# Mutating a minibinder against a MarR family repressor

The surface this binder covers runs along a helix of the target, from a patch of nonpolar side chains flanked by arginines to more polar ground and the loops beyond. It belongs to a MarR family transcriptional regulator from Thermodesulfobacteriota, the 2-MHQ and catechol-resistance regulon repressor.

Target sequence, possibly one domain of the protein: MRKQPEKSQRQALNLYVKLMRATNRVTGDIHRHLAADKLTHSQFAVLEALYHLGPLSQGELGAKILRSNANLTTVVDSLEKKDLVRRMRAPEDRRRVTVTLTDAGEKLIGRVFPRHAKIVEHEFSVLSADEQEQLATLLKKLGKGK

The starting design was a 66-residue minibinder that met this surface with two helices.

Starting sequence: MTEEEYNKEVESLKEILIDDFKDYIEKIKKTYEEAGVDPKDEKNYLKGKREEFKEILKFFDKLAYQ

Computed backbone of the complex, before any changes:
Amino acid sequence: MRKQPEKSQRQALNLYVKLMRATNRVTGDIHRHLAADKLTHSQFAVLEALYHLGPLSQGELGAKILRSNANLTTVVDSLEKKDLVRRMRAPEDRRRVTVTLTDAGEKLIGRVFPRHAKIVEHEFSVLSADEQEQLATLLKKLGKGK
Amino acid sequence: MTEEEYNKEVESLKEILIDDFKDYIEKIKKTYEEAGVDPKDEKNYLKGKREEFKEILKFFDKLAYQ
């Protein structure tokens, strides 16, 4: 007779819910803190990528920003309206858009990034250093699926 | 555990996710308003988030015994 969902399935469902809640709490808090600089998380992610890696095409930006539900063109448009980035067409392919920081964009992200890094540190501070390392190991294993 | 008990557990987890998502969405809305994002772009982003969440809820709906 019957193979009912047992301890392992119930454990996995509870773990899935905890993972989703933790993700939402951390990213939601990060959204709230970025509001003080009048940036969304997606806008910040674009600025951060350009700050550390230099000019990038929109394709390259998409690859660097892990989970983005935002339309990347829309995010770059909003940053361009704020004079934080500018678009240029690549010399070798006019259909390819390269995005770069303006002077204002560079100054903003250079100020915001160190503060954001401290906020991220604080978000995980409920876990000890050892717990953070263990969690990172487990999340790496889970994320690879192997 | 009975099928009815399992279904109640699944519903409880679903309700937890719904409440959590409502809070998360509100934080996003406030951030987008403070950032001065075009209302159309805000609506599109939030729509995408809600559609993504609906897929998660459908997964939980499929777990229940019918």

Each variant was made from the best design so far and compared with it. All structures and changes in binding described here were computed, not measured.

## A35I

Variant A35I brought a predicted loss of affinity. The binder's A35, at the end of helix 1, had rested against target K38 and L39, with its backbone hydrogen-bonded to target K82. The variant could not be placed reliably, but a side chain that branches so near the backbone may fit poorly here.

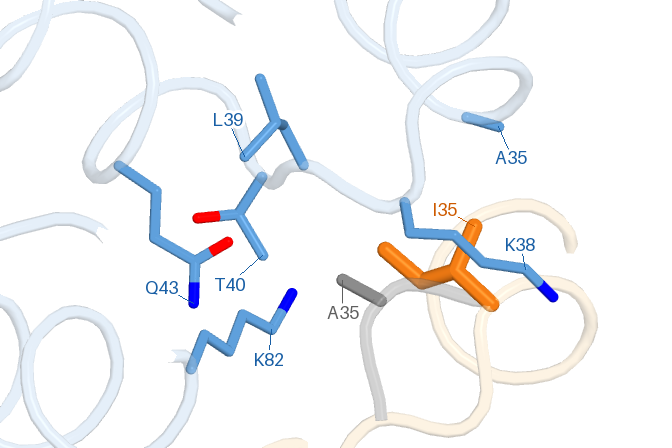
A35I near target K38, L39 and K82, with the old side chain in gray, the new one in orange and target residues in blue. In every panel, a dashed line is a polar contact in that particular model; the text follows the consensus of the predictions, so the two can differ.

## F60L

The F60L binder was predicted to bind more weakly than the best design so far. In helix 2, F60 had lain against target Y16 and V17. Leucine left the binding pose uncertain, suggesting that this patch prefers a broad aromatic ring to a smaller nonpolar group.

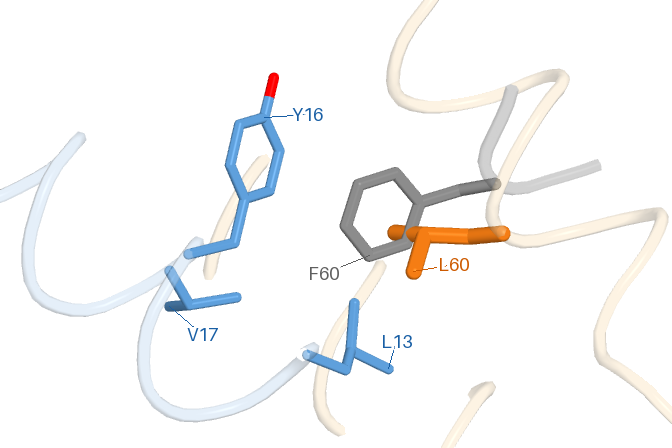
F60L beside target L13, Y16 and V17.

## Y6M, Y24N and T31N

Variant Y6M, Y24N and T31N behaved as a poorer binder in the prediction. Along helix 1, Y6 had hydrogen-bonded to target Q9, Y24 had covered target N24, T27 and G28, and T31 had bonded to the backbone of target H31. No dependable complex emerged, and no single mutation can be blamed.

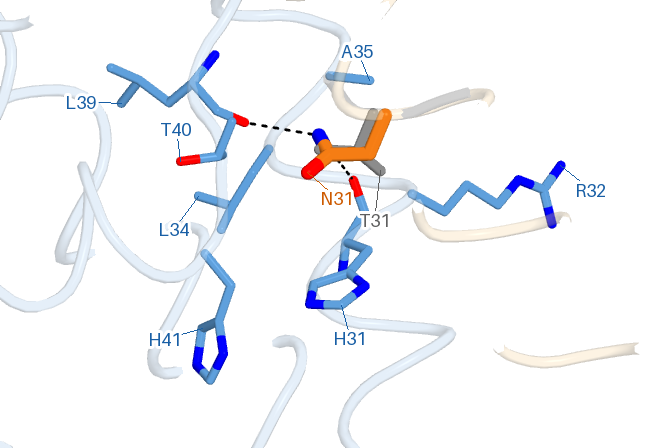
T31N among target H31, R32 and A35.

## Y24L

With Y24L, the binder's predicted hold on the target was about the same. Leucine kept the contact with target T27 but gave up target N24 and G28, while binder F60 gained target L13. The tyrosine ring seemed dispensable in this setting, though the mutation was not kept.

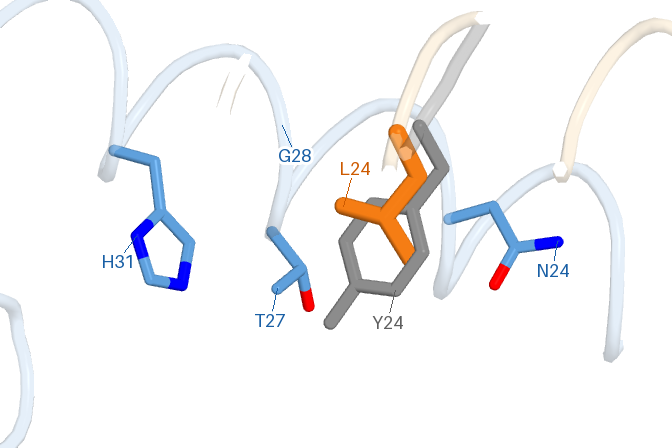
Y24L facing target N24, T27, G28 and H31.

## E34G

Variant E34G came out about level in predicted affinity. Near the end of helix 1, E34 had touched target A35 and formed a salt bridge with target K38, which glycine only grazed. Salt bridges compete with water, so this one may have been worth little.

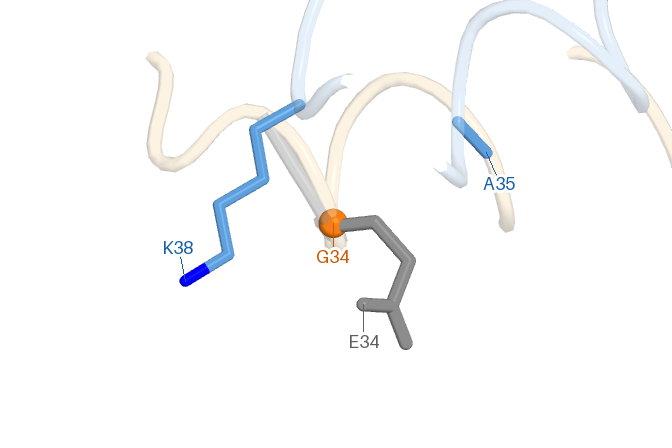
E34G near target A35 and K38.

## E52Q

The E52Q binder was computed to bind about as strongly as the best design so far. The helix 2 glutamate had hydrogen-bonded to N69 in a target loop, and glutamine hardly reached it. Neither the bond nor the charge appeared essential.

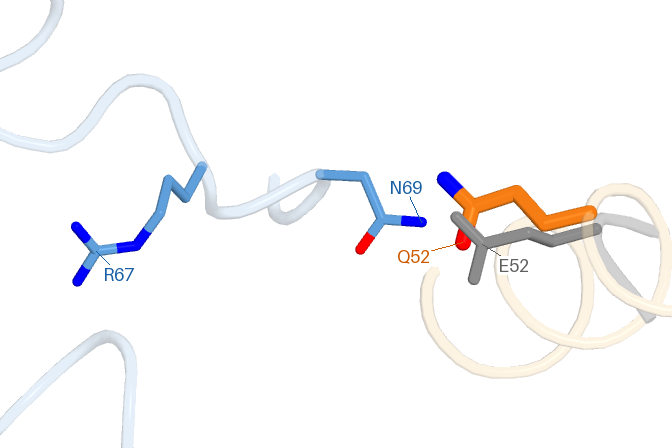
E52Q beside target R67 and N69.

## Y24S, V37Q and E52M

Variant Y24S, V37Q and E52M was modelled as roughly equivalent to the best design so far. Serine retained only target N24, glutamine in the binder's loop leaned on target K38, and methionine found no lasting partner. The binder also shifted, bringing its E42 against target T40, so new contacts may have offset the lost ones.

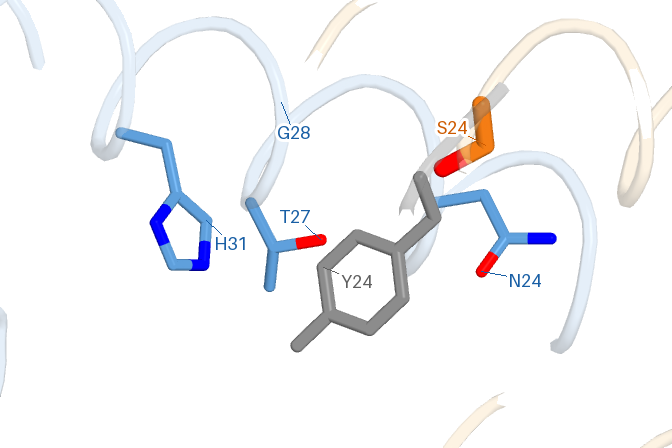
Y24S opposite target N24, T27, G28 and H31.

## E3D, Y24F and A35M

With E3D, Y24F and A35M, the computed hold was essentially unchanged. Aspartate gained a hydrogen bond to target Q4, and phenylalanine kept the tyrosine's contacts. Methionine lay against target A35, K38 and L39 but lost the backbone bond to target K82. The separate effects could have been small or could have cancelled.

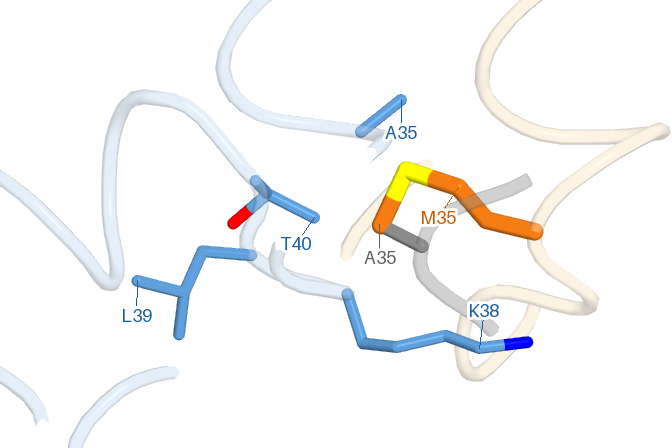
A35M near target A35, K38, L39 and T40, with the old binder laid onto the new pose.

## Y24G

Variant Y24G lowered predicted affinity. It removed the side chain that had covered target N24, T27 and G28, and no convincing pose remained. Since leucine had been tolerated, as had serine alongside other mutations, glycine's tendency to destabilize helices may have mattered more than losing the ring. The starting design remained the best so far.

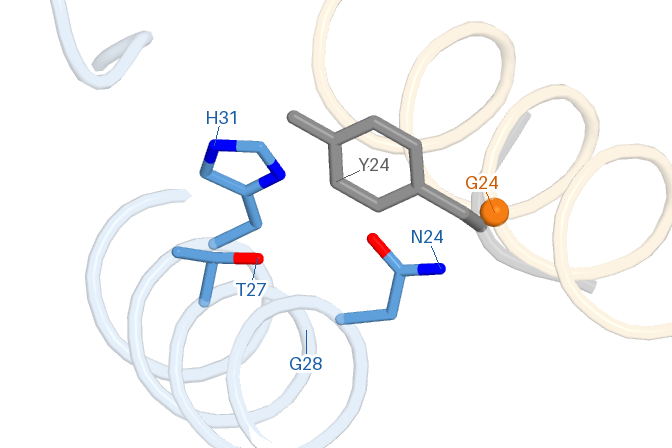
Y24G across from target N24, T27, G28 and H31.

## Y32W

The Y32W binder was predicted to bind more strongly than the best design so far. In helix 1, tyrosine had touched target T40, and the larger tryptophan reached target H31 as well. Binder Y24 also rearranged, leaving target G28 and hydrogen-bonding to target T27 and H31. Fuller packing around that histidine plausibly helped, and Y32W was carried forward.

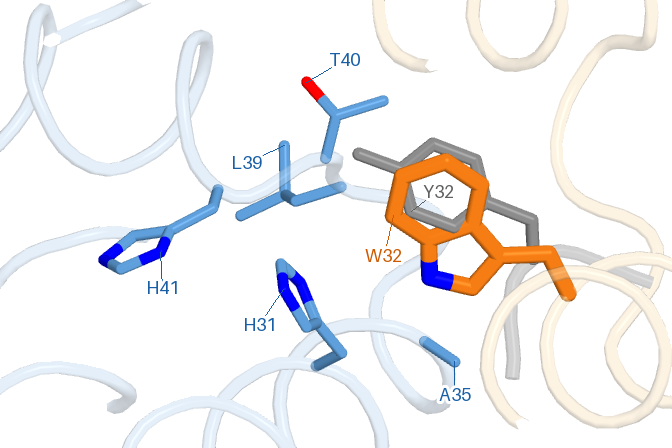
Y32W near target H31, A35 and T40, with the old binder laid onto the new pose.

## E9D, L13W and D41N

Variant E9D, L13W and D41N behaved as a far weaker binder in the prediction. In the best design so far, binder E9 and D41 had formed salt bridges with target R10 and K82, respectively, and binder L13 had nestled against target L13 and V17. The variant had no trustworthy pose. Disturbed charge pairing or crowding by tryptophan could each be responsible.

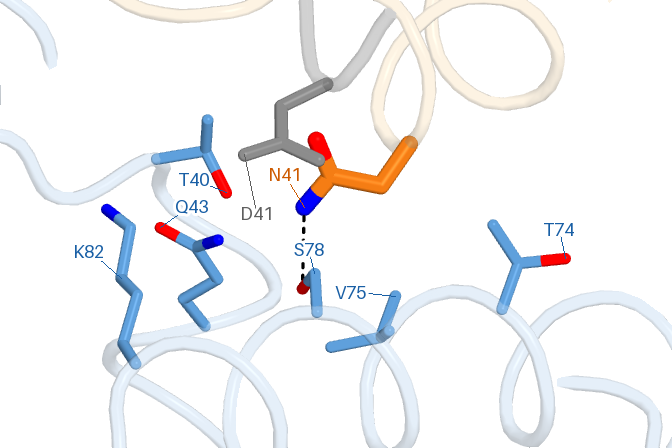
D41N among target Q43, S78 and K82.

## Y24F

With Y24F, the predicted hold tightened greatly, and the mutation was kept. Removing the hydroxyl cost the hydrogen bonds to target T27 and H31, but the ring now lay across target N24, T27, G28 and H31. In helix 2, I56 gained target M20 and F60 gained target L13.

A plain ring may have settled more closely without a hydroxyl to satisfy. The same mutation had brought no gain alongside E3D and A35M, before W32 was present, so its value apparently depended on the rest of the binder.

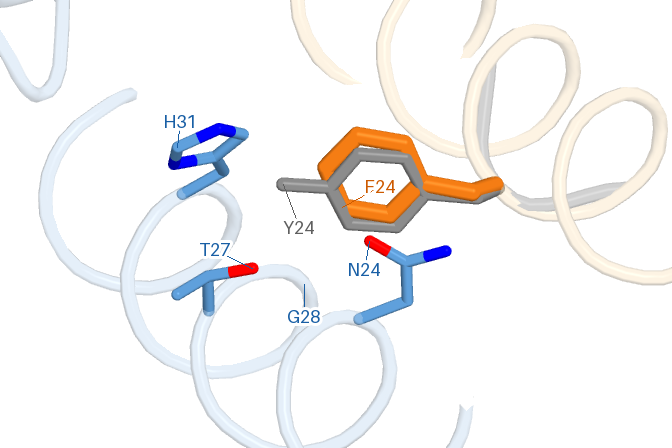
Y24F against target N24, T27, G28 and H31.

## Y45F

Variant Y45F caused a large loss of predicted affinity. From helix 2, Y45 had hydrogen-bonded to target H31 and pressed against target H31, T40 and H41. Phenylalanine kept only the packing with target H31. This hydroxyl probably anchored its ring, so the same chemical change can have opposite effects at neighboring parts of one surface.

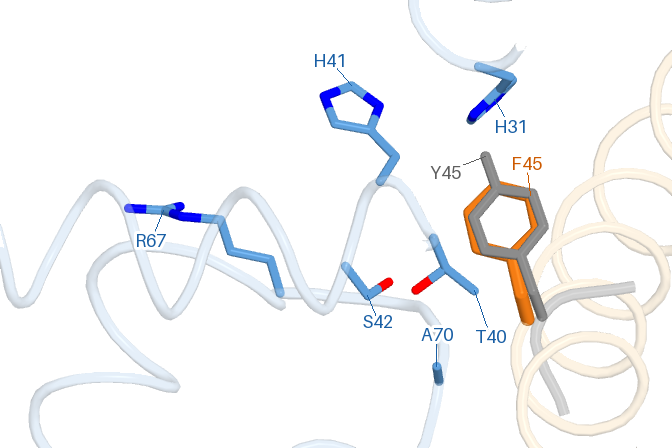
Y45F beside target H31, T40, H41 and S42.

## E9W

The E9W binder was expected to bind less strongly than the best design so far. Tryptophan traded the salt bridge with target R10 for packing against target R10 and L13, while nearby binder Y6 lost contact with both. The new ring seems to have displaced a neighbor as well as removing a charge pair.

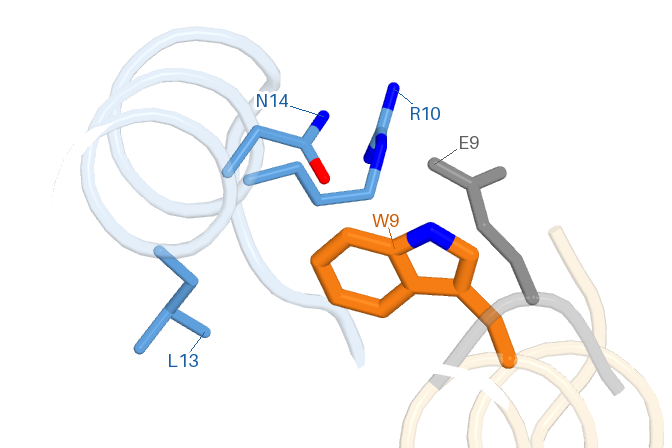
E9W near target R10, L13 and N14.

## W32Y

Variant W32Y behaved as a weaker binder in the modelling. Tryptophan had been spanning target A35 and T40, whereas tyrosine reached only the latter, and binder F24 lost target H31. This agreed with the earlier single mutation in the opposite direction, and W32 stayed.

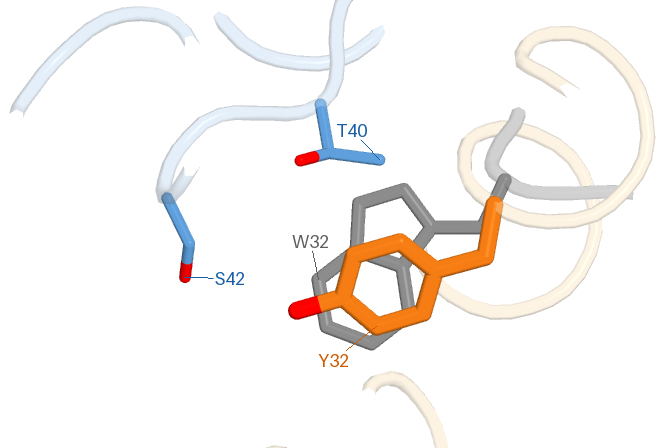
W32Y near target T40 and S42, with the old binder laid onto the new pose.

## G36E

With G36E, the predicted hold loosened sharply. Binder G36 had only brushed target K38, and the variant could not be positioned with confidence, so contacts do not explain the loss. The loop between the binder's helices may need a backbone shape that glycine adopts easily and glutamate does not.

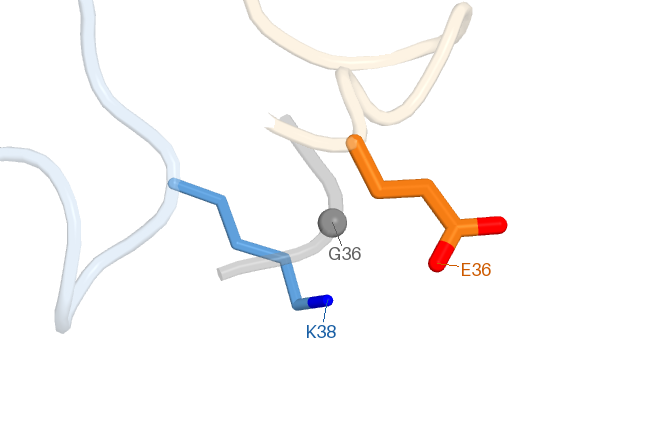
G36E near target K38, with the variant laid onto the earlier design's pose.

## T31D

Variant T31D produced a steep drop in predicted affinity. Like threonine, aspartate rested against target R32, without forming a salt bridge. Elsewhere in helix 1, F24 lost target H31, Y6 lost target L13, and L13 lost target N14. The local contact explains little, though the helix may have sat less well overall.

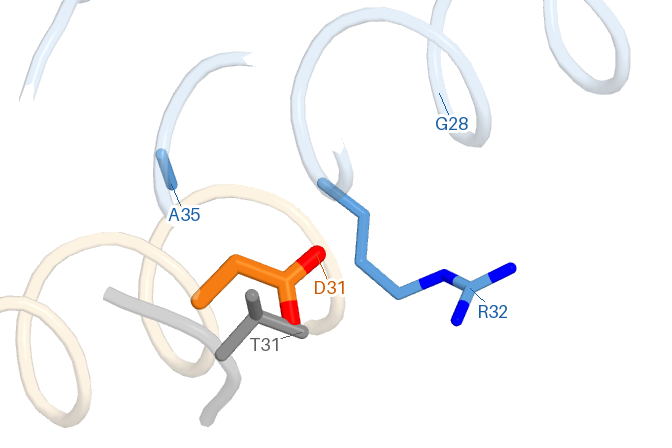
T31D beside target G28, R32 and A35.

## T31D, W32Y and I56A

The binder combining T31D, W32Y and I56A was predicted to bind more strongly than the best design so far, and all three mutations were carried forward. Binder D31 still lay against target R32, while Y32 now touched target H31, A35 and T40 and hydrogen-bonded to the backbone of target H41. In helix 2, alanine gave up isoleucine's packing with target Y16 and M20 but made a backbone hydrogen bond to that tyrosine.

T31D and W32Y had each hurt alone. A smaller residue at binder position 56 may have let the helices settle in a way that suited them, but I56A was never tried alone, so the gain belongs to the combination.

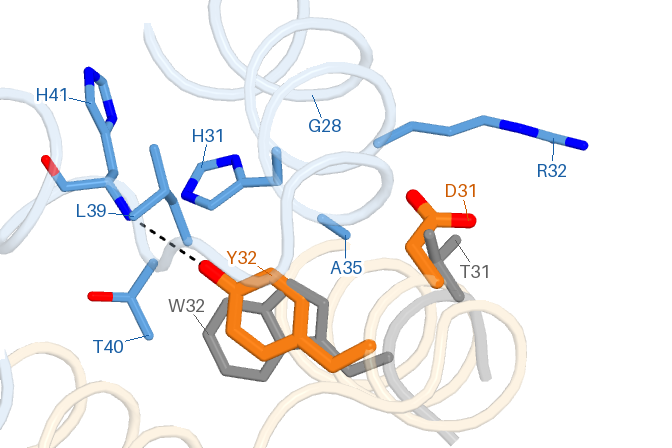
W32Y and T31D among target H31, R32, A35, T40 and H41.

## M1Y, E9W and I16W

Variant M1Y, E9W and I16W was modelled as a much poorer binder. Tyrosine kept the first residue's contacts and added packing with target Q4. However, W9 again gave up the salt bridge to target R10, and W16 made no stable contact where isoleucine had met target V17 and R21. The tryptophans are the likelier culprits, although their shares cannot be separated.

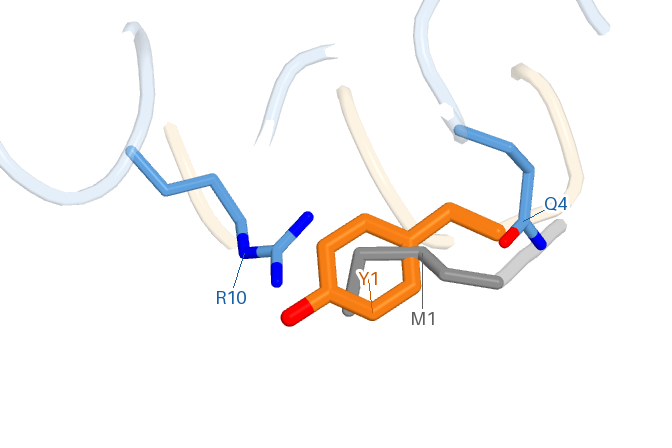
M1Y beside target Q4 and R10.

## The final design

The best design overall came from the T31D, W32Y and I56A variant. Since position 32 had returned to tyrosine, it differed from the start by Y24F, T31D and I56A. It was predicted to bind far better than the starting design, with a confidently modelled interface.

Final sequence: MTEEEYNKEVESLKEILIDDFKDFIEKIKKDYEEAGVDPKDEKNYLKGKREEFKEALKFFDKLAYQ

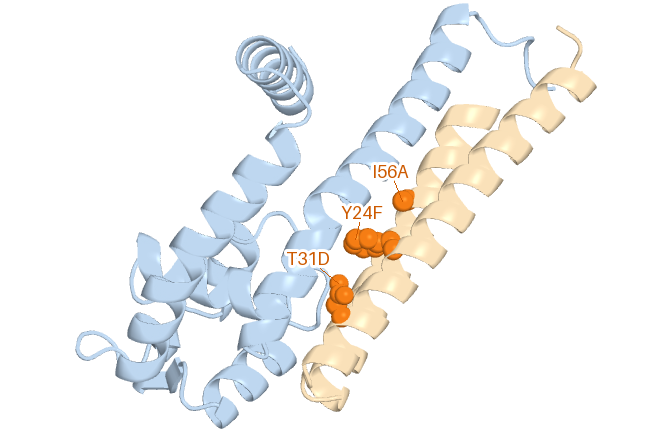
The final complex, with the target in pale blue, the binder in pale orange and side chains that differ from the start as orange spheres.

## What this target wants from a binder

The predictions favor aromatic rings gathered around target H31 and T40: phenylalanine at binder position 24, tyrosine with its hydroxyl at 45, and another ring at 32. Tryptophan was preferred at 32 in single swaps, while tyrosine served in combination with binder D31 and A56.

They also favor nonpolar cover for target L13, Y16, V17 and M20. Binder L13, I16, L17, F59, F60 and L63 supplied it, though only F60 was tested alone, and its ring beat leucine. Around these patches, binder E9, D20 and D41 paired with target R10, R21 and K82, respectively, with the clearest evidence for an acid at position 9. The charges at binder positions 34 and 52 appeared optional.

The predictions argue against glycine at binder position 24, isoleucine at 35, glutamate in place of the loop glycine at 36, and aspartate at 31 on its own. Tryptophan was also unfavorable at binder position 9 and is suspect at 13 and 16, where it appeared only with other mutations.